The target was an ABM domain-containing protein from Actinomycetes.

Target sequence: MIRIRGELVCADAAESDAVDHHLPEHAERTRAEPGCLAFEVVPTADPLVWRVDELFRDDDAVGAHRERMDGSAWARATAGIERRYAQVVTEAETG

Starting nanobody sequence: EVQLVESGGGLVKPGGSLRLSCAASGRDFSFLDLAWFRQAPGKEREFVSAIYVLGKTKYADSVKGRFTISRDNAKNSLYLQMNSLRAEDTAVYYCAAADIFFNTENENDVRYWGQGTLVTVSS

The two are predicted to dock like this:
């Protein structure tokens, strides 16, 4: 399993509003991907910072997510937002 | 912010080999998808090779079997081993980095660019 953890660090309210506006559809489509095991993007106490926690079955699932994002409204609206990743790791399957 | 600096370019005869390096300063390379692009005189910049955060690699058809991309996250470095060089490989080679989930094969999705290193393949 591939775990991805980090933050979207918005420069201003306009970037944070873009996350808030596009997130419902992005989350729905991401959770519908066969290889997506978990997906969260949630607000933090800082109105400009969103916490990201995603889990994918394998590297092929990460690749499929990348392909689906390419050209998406989410990707276009959030492309300029700083992504501060703290963890991108392969995890053992839980039994 | 990431600053990328390429090195290892030079003049080499056809059939020869050259190893390019790209060193990053500032942010940690280990969370970025990395790539090499090149631009020959009078041509558009083109994708050469990519190596993703988790180690998967991809190559343009024109270099597959001759070029090998690698990364060393501990040294914050990207490499391109170029073998069996041909005249058409002459170009300025650029180090490139993109955030994960952006398409590092598409230059419009690249976030950080190096300034380039010249490779000349000539007899």

All structures and changes in binding described here were computed, and none was confirmed by measurement.

## Variant 1: position 33

The first mutation was D to K at position 33 in the binder's CDR1, where the aspartate formed a salt bridge with target R66. The variant scored far below the starting design, which remained the template. It could not be placed reliably on the target, probably because lysine turned an attraction to R66 into a repulsion.

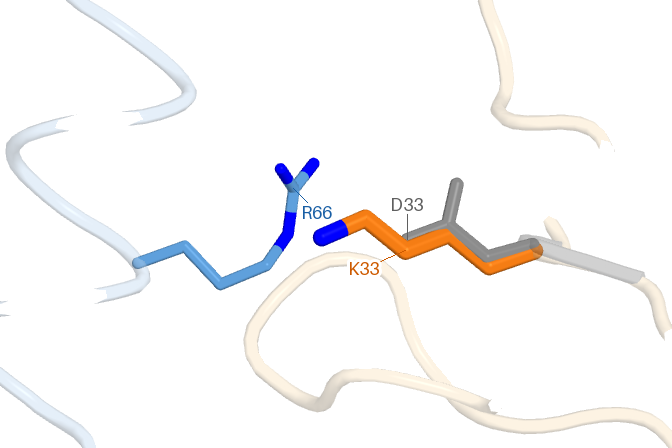
D to K at position 33, overlaid on the template's pose near target R66, with the old side chain gray, the new one orange and the target blue. Only one of the repeated predictions is pictured each time, with dashes for its possible hydrogen bonds; only those that persist from model to model count as bonds in the text.

## Variant 2: positions 31 and 101

F to L at position 31 came with F to D at position 101. F31 lay along the target strand from Y85 to V88, while F101 in CDR3 nestled among target I4, F56, V62, H65, R66 and M69. The pair was predicted to diminish binding. No dependable pose emerged. Burying a carboxylate among largely nonpolar residues may have been costly, though neither mutation was tested alone.

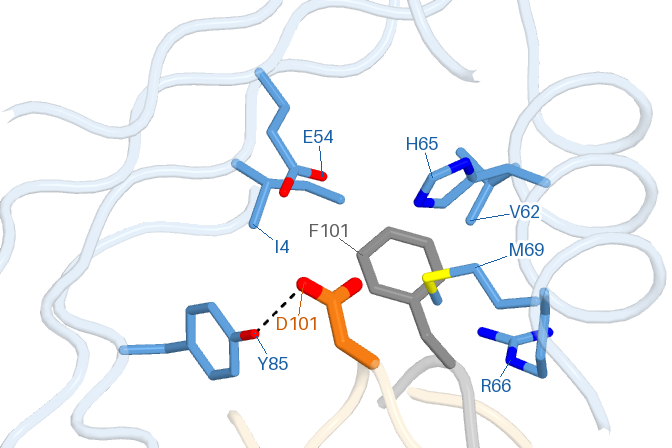
F to D at position 101, with target I4, E54, H65 and M69.

## Variant 3: position 102

F to I at position 102 replaced a CDR3 ring that rested against target A79 and R83. This was predicted to destabilize the complex greatly. The binding geometry became uncertain, suggesting that a shorter, branched hydrophobic group could not stand in for the flat ring.

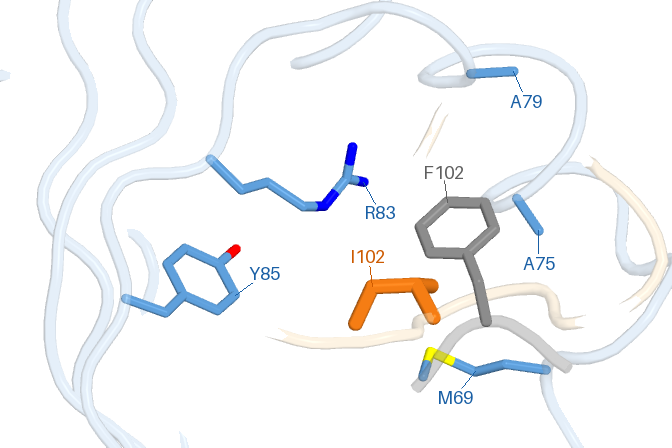
F to I at position 102, near target M69, A79 and R83.

## Variant 4: positions 101 and 102

F to P at position 101 and F to G at position 102 removed the rings touching the target around H65 and A79, respectively. By the model, the variant was far less likely to bind. It found no convincing placement, plausibly because it lost side-chain surface and altered the loop's backbone preferences.

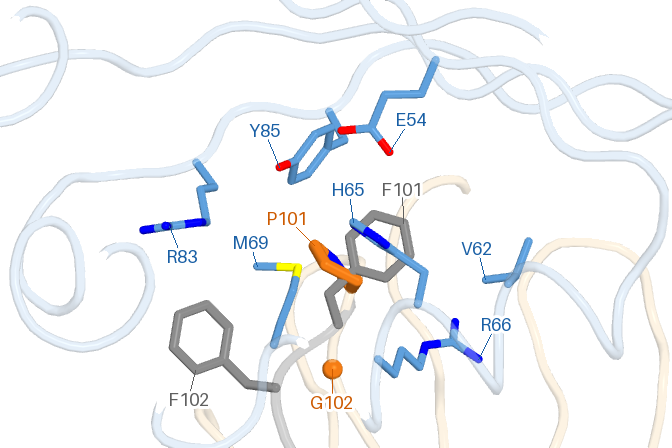
F to P at position 101 and F to G at position 102, with target H65, M69 and R83.

## Variant 5: positions 33 and 101

D to E at position 33 lengthened the acid paired with target R66, and F to H at position 101 changed the ring beside target I4, H65 and M69. The variant scored far above the template and replaced it.

E33 kept the salt bridge, while H101 stayed against H65 and M69 and hydrogen-bonded to target E54. Binder L54 also gained contact with target D59 and V62, and binder F102 with M69. The new hydrogen bond, the longer acid or both may have helped.

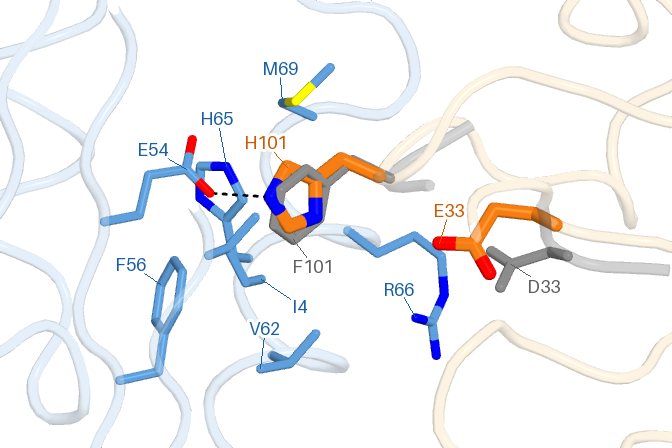
D to E at position 33 and F to H at position 101, with target E54, H65, R66 and M69.

## Variant 6: positions 27 and 31

R to Y at position 27 was paired with F to Y at position 31. In CDR1, R27 made a salt bridge with target E82, and F31 covered target Y85 to V88. The result was inferior by the score. Y27 only grazed target R83 and Y85, and binder N103 lost touch with target D70. Y31 kept the strand contacts and added a hydrogen bond to the A86 backbone, apparently too little to offset the losses.

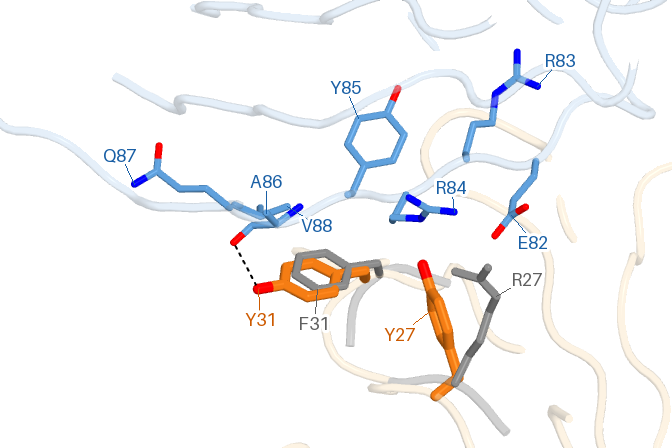
R to Y at position 27 and F to Y at position 31, along target E82 to V88.

## Variant 7: position 109

D to F at position 109 replaced a CDR3 aspartate lying close to target D70. The mutation was predicted to stabilize the complex and was carried forward. F109 leaned on target D70, A75 and A79, although binder R111 lost its hydrogen bond to the backbone of target G80. Relief of repulsion between the two acids was a likely cause, perhaps aided by the new packing.

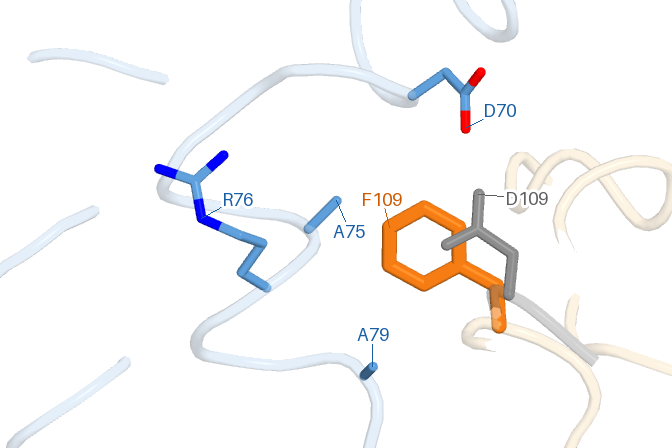
D to F at position 109, beside target D70, A75 and A79.

## Variant 8: position 102

F to E at position 102 altered a residue that now touched target M69, A75, A79 and R83. Binding was predicted to diminish sharply. The model gave no trustworthy pose. Despite the nearby arginine, this mostly nonpolar patch probably could not repay the cost of stripping water from a glutamate.

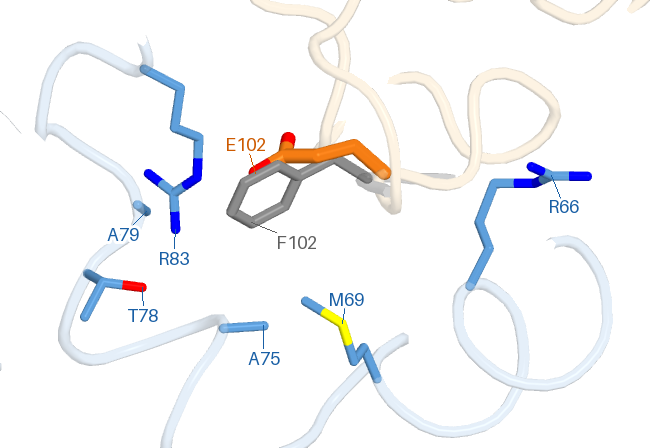
F to E at position 102, among target M69, A75, A79 and R83.

## Variant 9: position 109

F to S at position 109 exchanged the ring lying on target D70, A75 and A79 for a small polar group. Superior by the score, this variant became the template. S109 hydrogen-bonded to D70, while binder N103 gave up its own bond to D70 and met target R66. Binder R111 regained the backbone of target G80. The ring thus seemed dispensable: serine also avoided repelling D70 and offered it a partner.

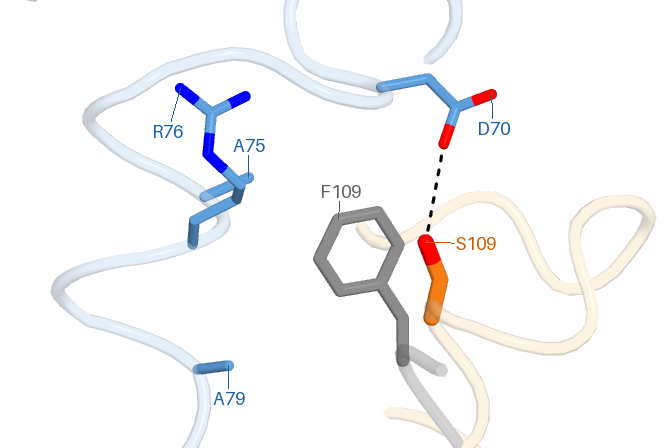
F to S at position 109, beside target D70, A75 and A79.

## Variant 10: positions 27 and 103

R to Y at position 27 accompanied N to P at position 103. In this template, R27 hydrogen-bonded to the backbone of target R83, and N103 touched target R66 and D70. The variant scored below the template. Both new residues kept those contacts, but binder S109 lost its bond to D70. Proline may have constrained CDR3 unfavorably, or the charge at position 27 may have mattered.

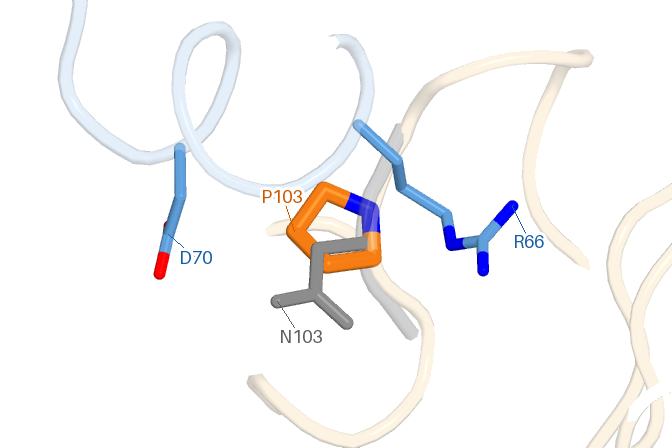
N to P at position 103, with target R66 and D70.

## Variant 11: positions 53 and 54

CDR2 received V to W at position 53 and L to F at position 54. Both original residues touched target V88, and L54 also reached target I2, D59 and V62. Together the mutations were predicted to destabilize the complex severely. W53 met target I2 and I4, and F54 retained D59 and V62, but neither touched V88. The larger rings probably fitted this surface poorly.

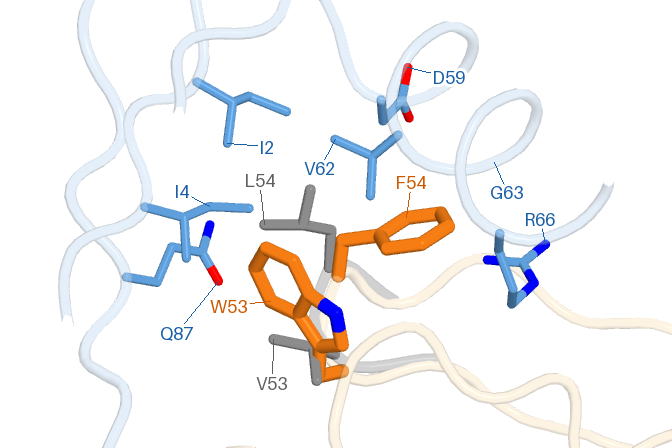
V to W at position 53 and L to F at position 54, with target I2, I4, D59 and V62.

## Variant 12: position 52

Y to W at position 52 enlarged a CDR2 ring lying against target R66. The variant was far inferior by the score. W52 still touched R66, so the contacts did not explain the drop.

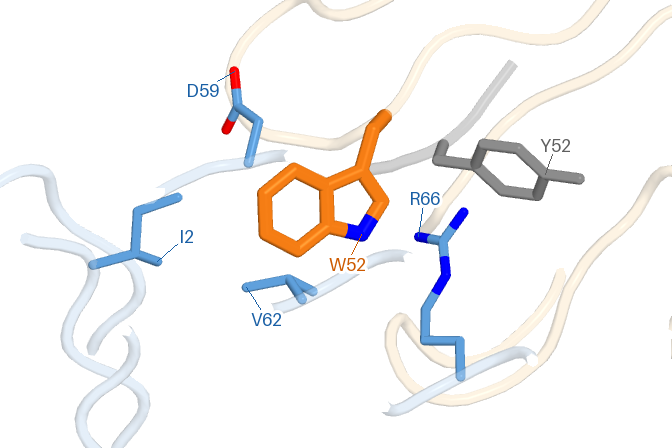
Y to W at position 52, near target V62 and R66.

## Variant 13: position 33

E to P at position 33 replaced the salt-bridge partner of target R66. The model rated this nanobody much less likely to bind. No reliable pose was found, as with lysine earlier, which pointed to a need for an acid here. Proline may also have distorted the backbone.

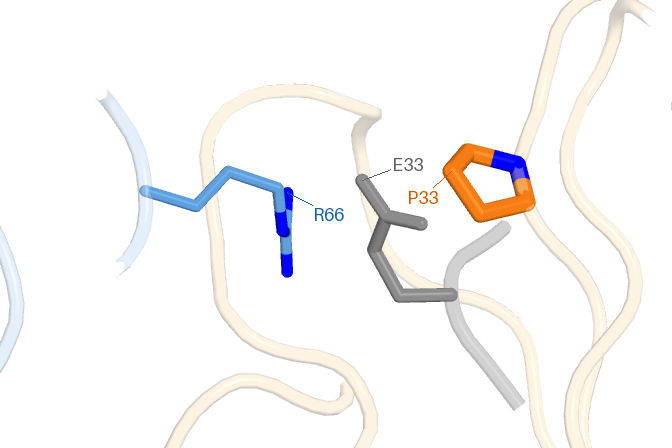
E to P at position 33, beside target R66.

## Variant 14: positions 54 and 111

L to W at position 54 was combined with R to L at position 111. L54 contacted target I2, D59, V62 and V88, while R111 hydrogen-bonded to the backbone of target G80. The combination scored far below the template.

W54 kept its neighbors, reached target T90 and hydrogen-bonded to D59, and binder K56 and D99 gained interactions too. However, L111 made no lasting contact, and binder R27, H101 and N103 lost interactions with target R83, H65 and R66, respectively. These scattered losses apparently outweighed the gains, with neither mutation isolated as the cause.

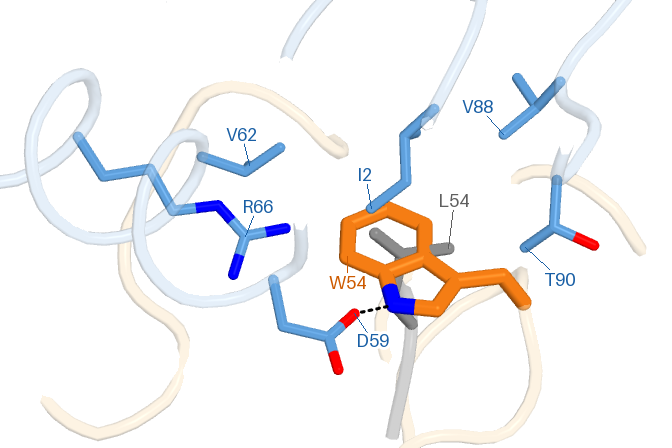
L to W at position 54, with target I2, D59, V88 and T90.

## Variant 15: positions 54 and 100

L to H at position 54 came with I to V at position 100. L54 sat among target I2, D59, V62 and V88, and I100 in CDR3 spanned target I4 and Y85. The pair was predicted to diminish binding greatly. H54 kept only I2 and V62, and V100 only Y85. Reduced nonpolar packing at either site could have been responsible.

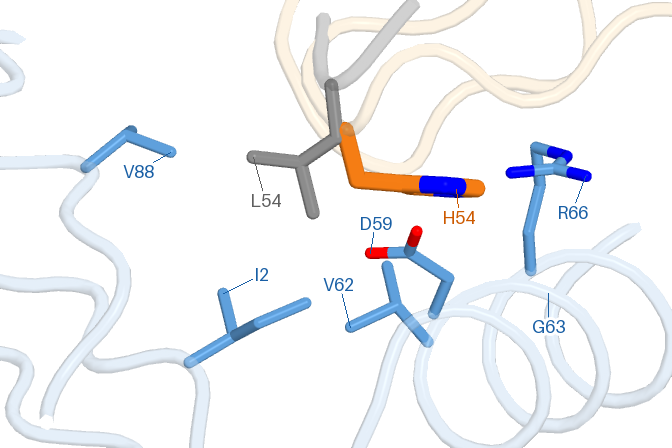
L to H at position 54, with target I2, D59, V62 and V88.

## Variant 16: position 101

H to L at position 101 replaced the ring that hydrogen-bonded to target E54 and touched target H65 and M69. The mutation was predicted to destabilize the complex. L101 contacted target I4 and H65 but lost E54 and M69, suggesting that this site rewarded a hydrogen bond alongside packing.

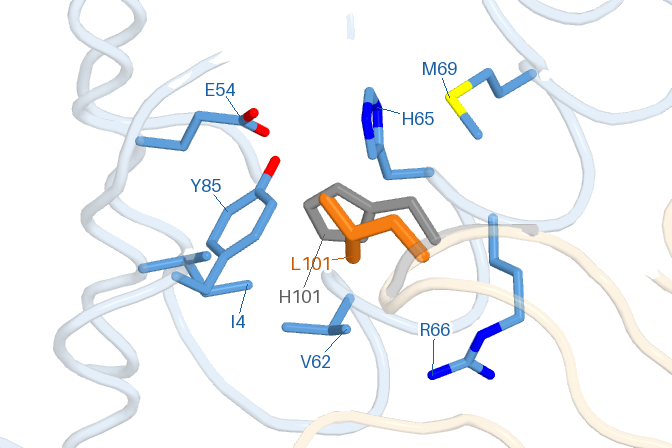
H to L at position 101, among target I4, E54, H65 and M69.

## Variant 17: position 52

Y to T at position 52 shortened the side chain resting on target R66. By the model, this variant was less likely to bind. T52 still reached R66, while a hydrogen bond to target D70 passed from binder S109 to N103. The contacts offered no clear cause, though tyrosine may have fitted better than either a smaller or a larger residue.

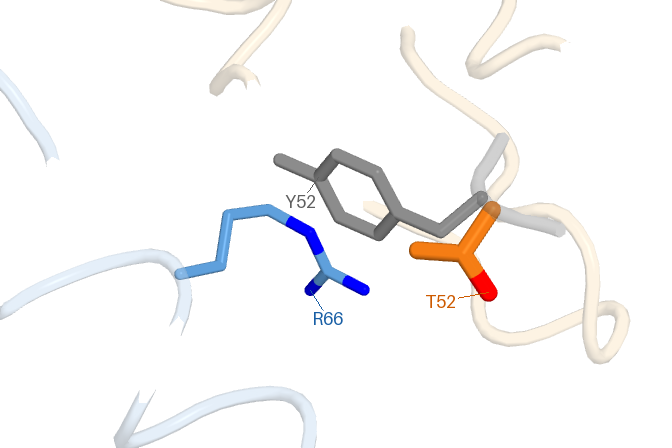
Y to T at position 52, beside target R66.

## The resulting design

The best design was variant 9, which scored far above the start. It carried D to E at position 33, F to H at position 101 and D to S at position 109.

Final sequence: EVQLVESGGGLVKPGGSLRLSCAASGRDFSFLELAWFRQAPGKEREFVSAIYVLGKTKYADSVKGRFTISRDNAKNSLYLQMNSLRAEDTAVYYCAAADIHFNTENENSVRYWGQGTLVTVSS

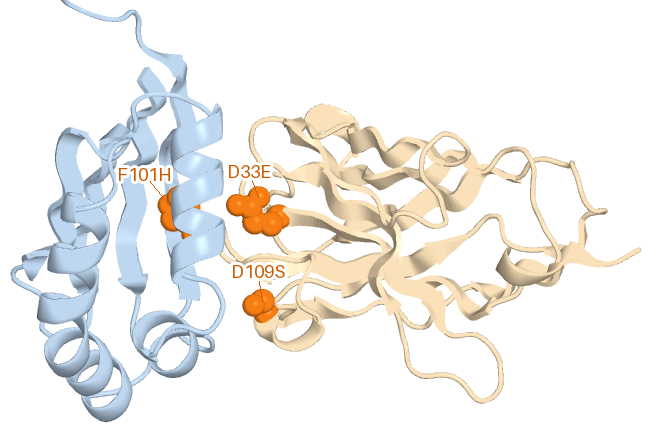
The whole complex, with the target pale blue, the binder pale orange and side chains that differ from the start as orange spheres.

The predictions favored a binder that met target R66 with an acid at position 33 and tyrosine at 52. In CDR3, they favored histidine at 101 to hydrogen-bond with target E54, phenylalanine at 102 against target M69, A75, A79 and R83, and a small, neutral hydrogen-bonding residue at 109 beside target D70.

Binder F31, V53, L54 and I100 covered the target's strands with nonpolar side chains, while binder R27 and R111 reached its backbone, although these positions were varied only in pairs. The model disfavored losing the acid at 33, placing an acid at 102 or 109, removing the rings at 101 and 102, and crowding CDR2 with larger aromatic residues.